# Nanobody substitutions against a ketosteroid isomerase-related protein

The site on this ketosteroid isomerase-related protein from Actinomycetes posed a mixed chemical problem. Its largely helical surface set alanine, proline and aromatic rings among acidic side chains, so a binder had to cover nonpolar patches without stranding charges away from water.

Target sequence: MSSNVEIVRKMYSDLAEGNFDAIFEALAPDVEWAEPELEYLPYPGLTKGRDNVAAEVFAKIPGVYEKIEFIPEVLIDGGATVTVMGPATTKGPYGAAEHFRFAHVVRVEGGKVVRFDHFVDTHKIARTLSARPDSA

Starting nanobody (VHH): EVQLLESGGGEVQPGGSLRLSCAASGFTVSSVMMHWYRQAPGKQREWVSTIFRKGLIHYAESVKGRFTISRDNAKNTLYLQMSSLRAEDTAVYYCARVEKGSGARLVWGQGTLVTVKP

All structures were modeled rather than measured, so every effect on binding is a prediction. Numbering is sequential along each chain, not by an antibody scheme. Each candidate was compared with the parent sequence, the best design up to that point.

## 1. R53->A + K54->S

Both CDR2 residues hydrogen-bonded to target D21 through their backbones, and R53 also lay against it and bonded to target N19. Predicted affinity following R53->A + K54->S was higher, and both were carried forward. The backbone bonds survived while arginine's other contacts disappeared, suggesting that the long side chains were dispensable. This comparison did not separate the two substitutions.

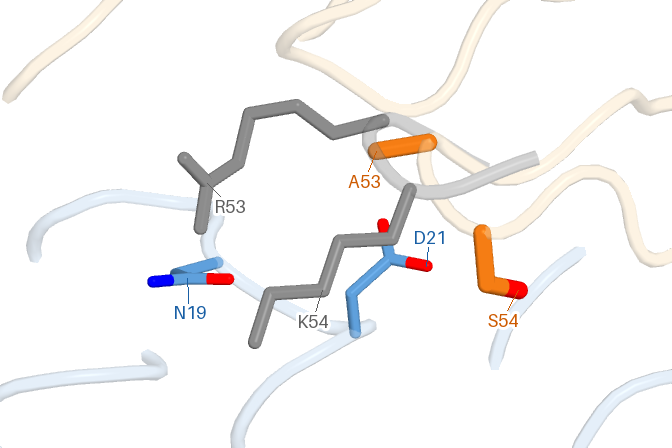
R53->A + K54->S near target N19 and D21, with old side chains gray, new ones orange and target residues blue. The close-ups each come from a single predicted structure, whose polar contacts are dashed; only those that persist from model to model count as bonds in the text.

## 2. S31->H

Binder S31, in CDR1, had no lasting contact with the target. Next to the parent sequence, the S31->H variant was predicted to bind about equally well, and serine stayed. Histidine found no steady partner either, consistent with a position outside the interface.

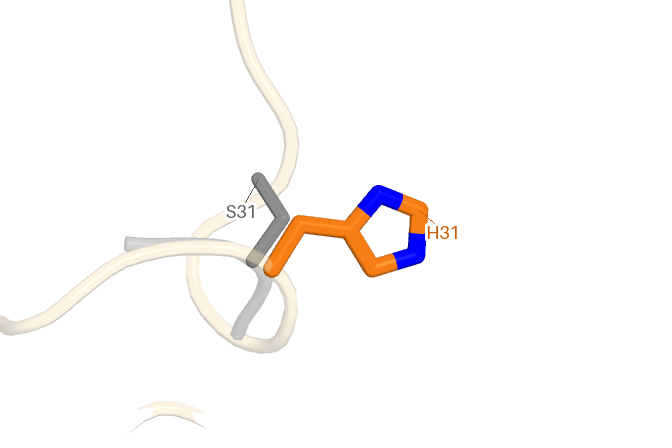
S31->H, with no target residue near enough to draw.

## 3. H58->A

Binder H58, in CDR2, rested against target D51, A54 and A55. Modeling of H58->A indicated greatly improved binding, and the substitution was kept. Alanine touched only target A55. Binder F52 moved from target F20 and D21 to F58 and A59, while binder M33 gained a backbone bond to target D21 and binder S54 lost one. Removing the imidazole probably let CDR2 settle better against the helical surface.

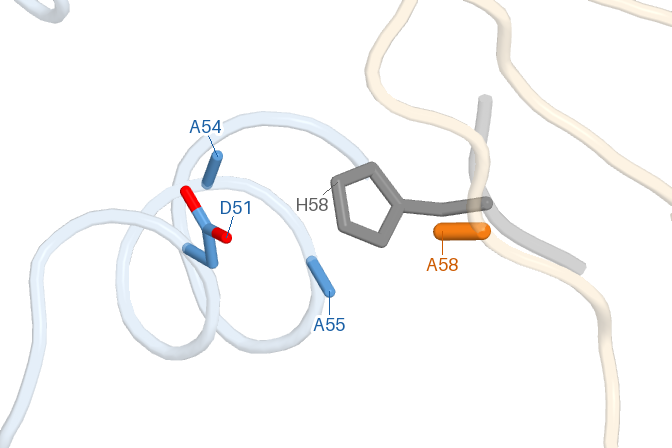
H58->A beside target D51, A54 and A55.

## 4. S54->K

Binder S54, in CDR2, only grazed target D21, F24 and E25. Computed affinity following S54->K was lower, so serine remained. Lysine brushed the two acids without forming a salt bridge, and the backbone bonds of CDR3 rearranged. Nearby negative charge was apparently not enough to reward a flexible cation.

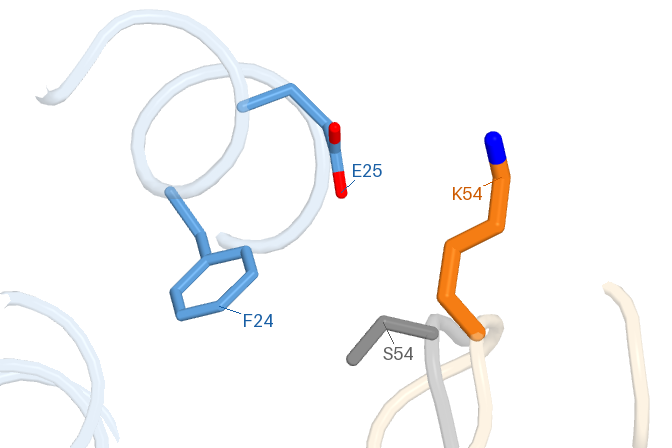
S54->K near target F24 and E25.

## 5. F52->Y

The ring of binder F52, in CDR2, lay against target A54, F58 and A59. Relative to the parent sequence, the F52->Y variant was predicted to bind far worse and was dropped. Tyrosine hydrogen-bonded to the backbone of target A54 and touched D21, but left F58 and A59. Satisfying the hydroxyl likely drew the ring out of its nonpolar seat.

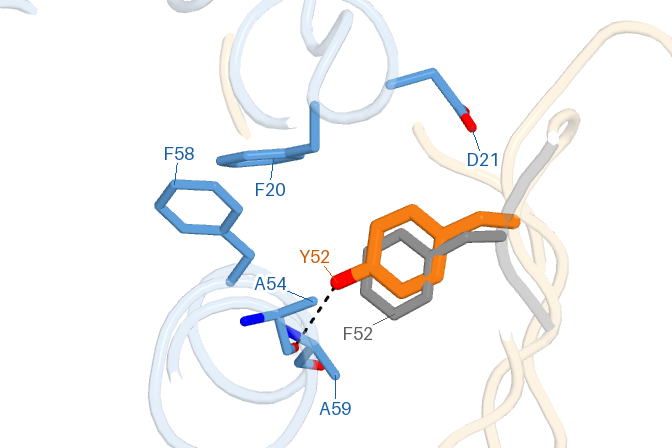
F52->Y among target F20, D21, A54, F58 and A59.

## 6. R105->I

Binder R105, in CDR3, held target E66 through a salt bridge, packing and a hydrogen bond between backbones. The prediction for R105->I was severely impaired binding, and arginine was retained. Isoleucine scarcely reached the glutamate. Losing the charge pair and adding a branch near the backbone plausibly loosened this end of the loop.

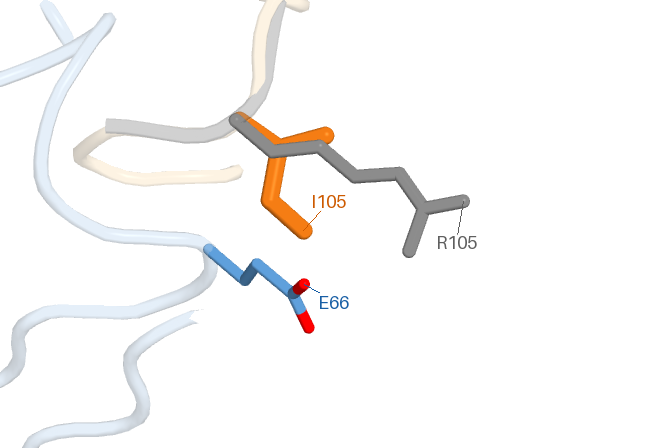
R105->I beside target E66.

## 7. L56->Y

Binder L56, in CDR2, contacted target F24 and D51. Modeled affinity following L56->Y was much lower, and leucine stayed. Tyrosine kept both partners and added target A54, but the binder lost its M33 backbone bond to target D21 and its F52 contact with target A59. The larger ring may have displaced its neighbors.

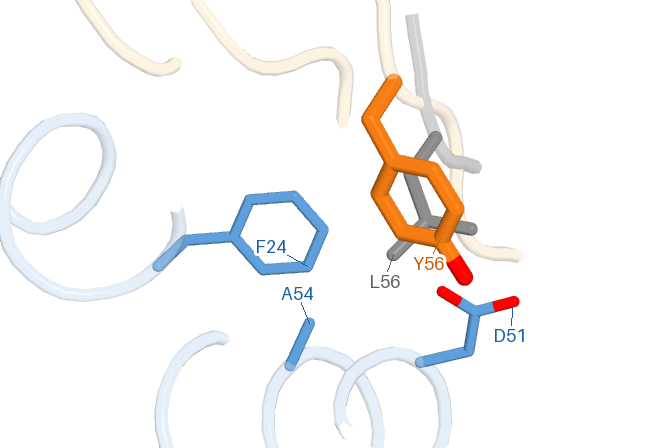
L56->Y with target F24, D51 and A54.

## 8. T50->S + V98->P

Binder T50, in CDR2, touched target A59, while binder V98, in CDR3, covered target G18, F20 and P62. Against the parent sequence, T50->S + V98->P was predicted to bind far worse, and neither was kept. Both new residues made only marginal contact, and CDR3 lost backbone bonds to target A16, E66 and I68. Proline may have distorted the loop, although the missing threonine methyl could also have mattered.

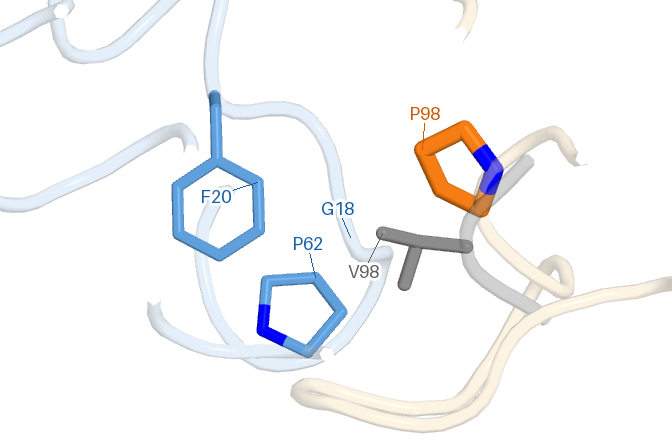
V98->P near target G18, F20 and P62.

## 9. G101->I

The backbone of binder G101, in CDR3, hydrogen-bonded to that of target A16. Modeling of G101->I gave sharply impaired binding, so glycine remained. Isoleucine made no persistent contact, and binder M33 lost its bond to target D21. The loop probably needed a conformation that a β-branched residue could not easily adopt.

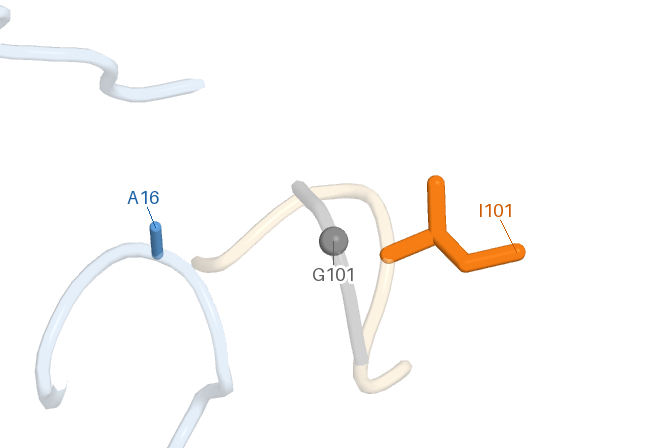
G101->I near target A16.

## 10. S54->L

Binder S54 sat at the fringe of target D21, F24 and E25. Predicted affinity following S54->L was much lower, and the candidate was set aside. Leucine leaned on target E25, while binder H35 and V98 lost nonpolar contacts. Together with the lysine result, this suggested that a small polar residue suited the acidic edge better than a long one.

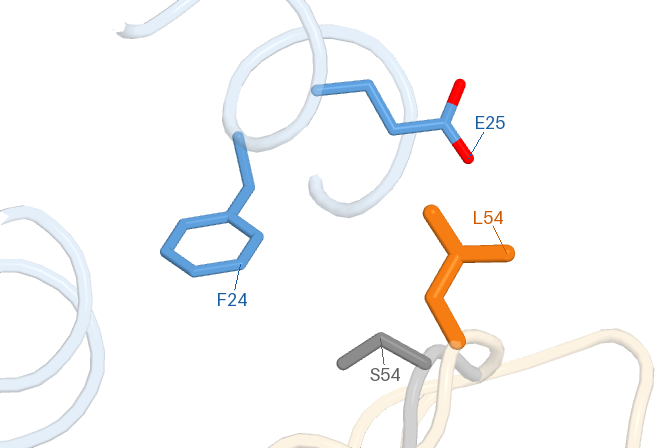
S54->L beside target F24 and E25.

## 11. L106->A

Binder L106, in CDR3, lay on the ring of target P62. Compared with the parent sequence, the L106->A variant was expected to bind far worse and was discarded. Alanine still reached the proline, but binder V98 parted from target G18 and binder G101 from target A16. Leucine's bulk likely helped brace the loop.

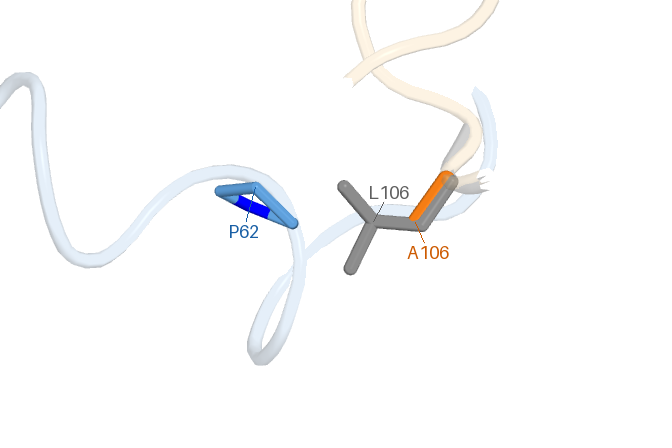
L106->A against target P62.

## 12. A53->P

Binder A53, in CDR2, touched target D21 and bonded to it through the backbone. The computed result for A53->P was strongly impaired binding, and alanine stayed. Proline kept the contact but lost the bond, and binder M33 lost its own bond to that aspartate. Proline's lack of an amide hydrogen was the likely cause.

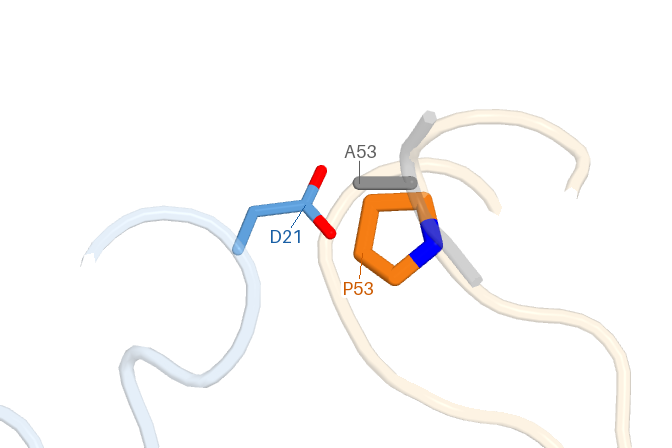
A53->P beside target D21.

## 13. H35->L

Binder H35, in CDR1, rested on target A59. Modeled affinity following H35->L was lower, so histidine was retained. Leucine contacted target P62 instead, and binder M33 and A53 each lost an interaction with target D21. Replacing a flat polar ring with a branched side chain may have shifted the binding face.

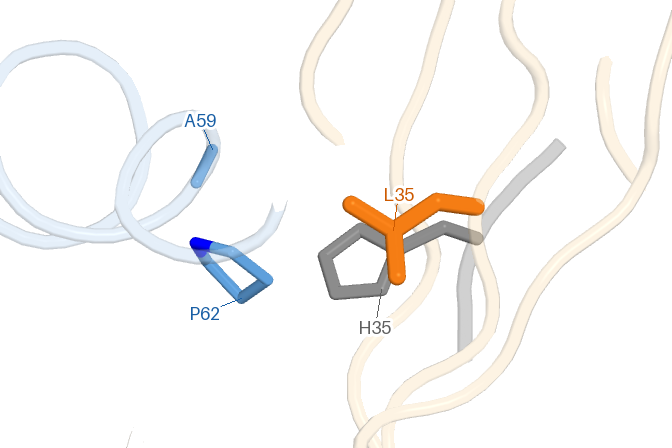
H35->L with target A59 and P62.

## 14. L106->G

This substitution removed the binder side chain that covered target P62. Next to the parent sequence, the L106->G variant was predicted to bind far worse and was not kept. Glycine had no stable contact, and the backbone bonds of CDR3 reorganized. As with alanine, the position appeared to need nonpolar volume.

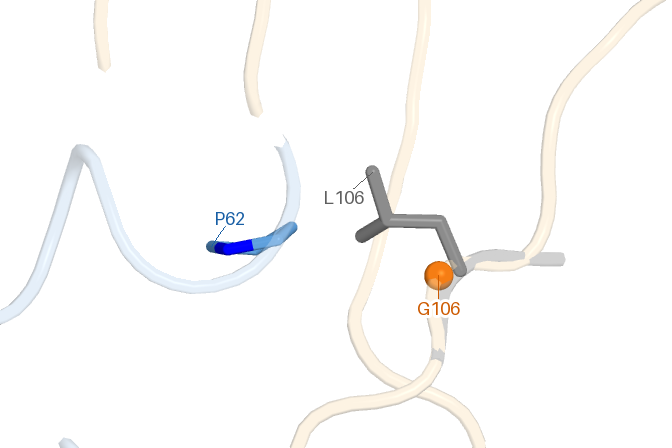
L106->G near target P62.

## 15. A104->V

Binder A104, in CDR3, nestled against target Y65, K67 and I68. Modeling of A104->V indicated improved binding, and valine entered the parent sequence. It kept those partners and reached target F20, probably filling spare hydrophobic space. Binder G101 and G103 now bonded to the backbones of target E17 and A16, respectively, while backbone bonds to target E66 and I68 lapsed. Binder Q44, in the framework, gained a hydrogen bond to target Y94.

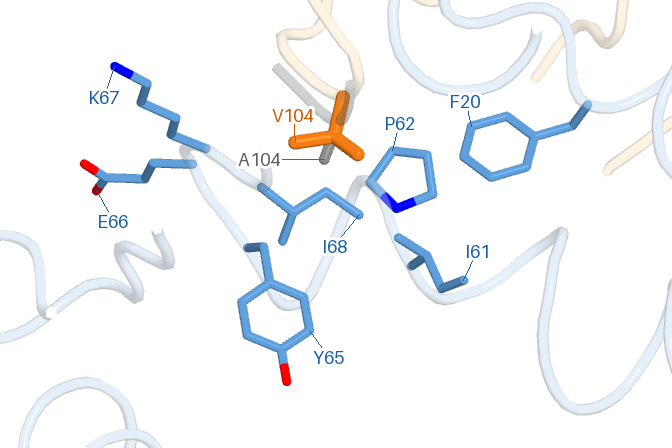
A104->V among target F20, I61, P62, Y65, E66, K67 and I68.

## 16. A53->T

Binder A53 still met target D21 through packing and a backbone bond. Predicted affinity following A53->T was much lower, and alanine remained. Threonine hydrogen-bonded to the aspartate, but the backbone bonds from binder positions 33 and 53 were lost. Its branched side chain may have crowded out the more favorable arrangement.

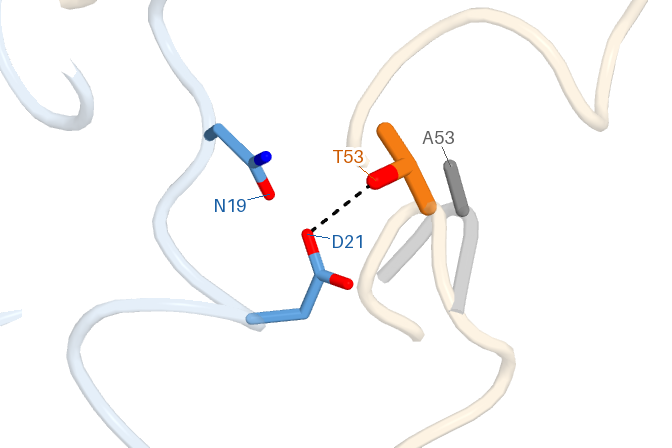
A53->T near target N19 and D21, with the old binder laid onto the new pose.

## The best design and what the target favored

The best design carried R53->A + K54->S + H58->A + A104->V. It was predicted to bind far better than the starting nanobody, and its interface was modeled with confidence.

Final sequence: EVQLLESGGGEVQPGGSLRLSCAASGFTVSSVMMHWYRQAPGKQREWVSTIFASGLIAYAESVKGRFTISRDNAKNTLYLQMSSLRAEDTAVYYCARVEKGSGVRLVWGQGTLVTVKP

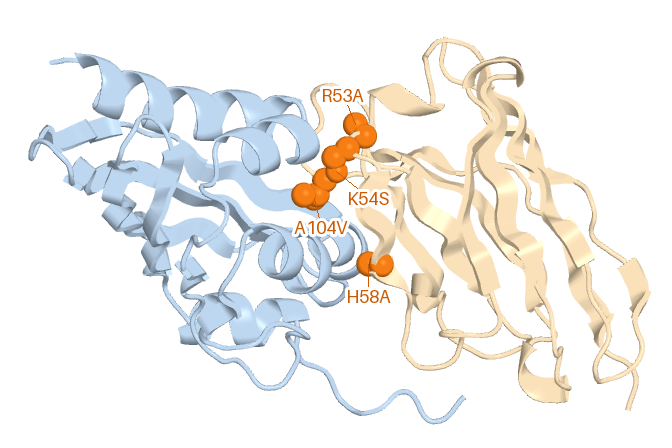
The final complex, with the target pale blue, the binder pale orange and side chains that differ from the start as orange spheres.

The predictions favored a nonpolar core: binder F52 against target A54, F58 and A59, binder V98 and V104 around target F20, and binder L106 on target P62. Binder H35 and T50 also covered target A59, and framework residues Y37 and W47 made contacts but were never varied. Target D21 was best met by backbone bonds from binder M33 and A53.

Around that core, the predictions favored small residues at binder positions 53, 54 and 58, leucine at 56 and glycine at 101. Arginine was preferred to isoleucine at 105, although its contact with target E66 did not persist in the final model. They disfavored extra bulk or a ring hydroxyl in CDR2, proline or threonine at 53, and a shortened side chain at 106.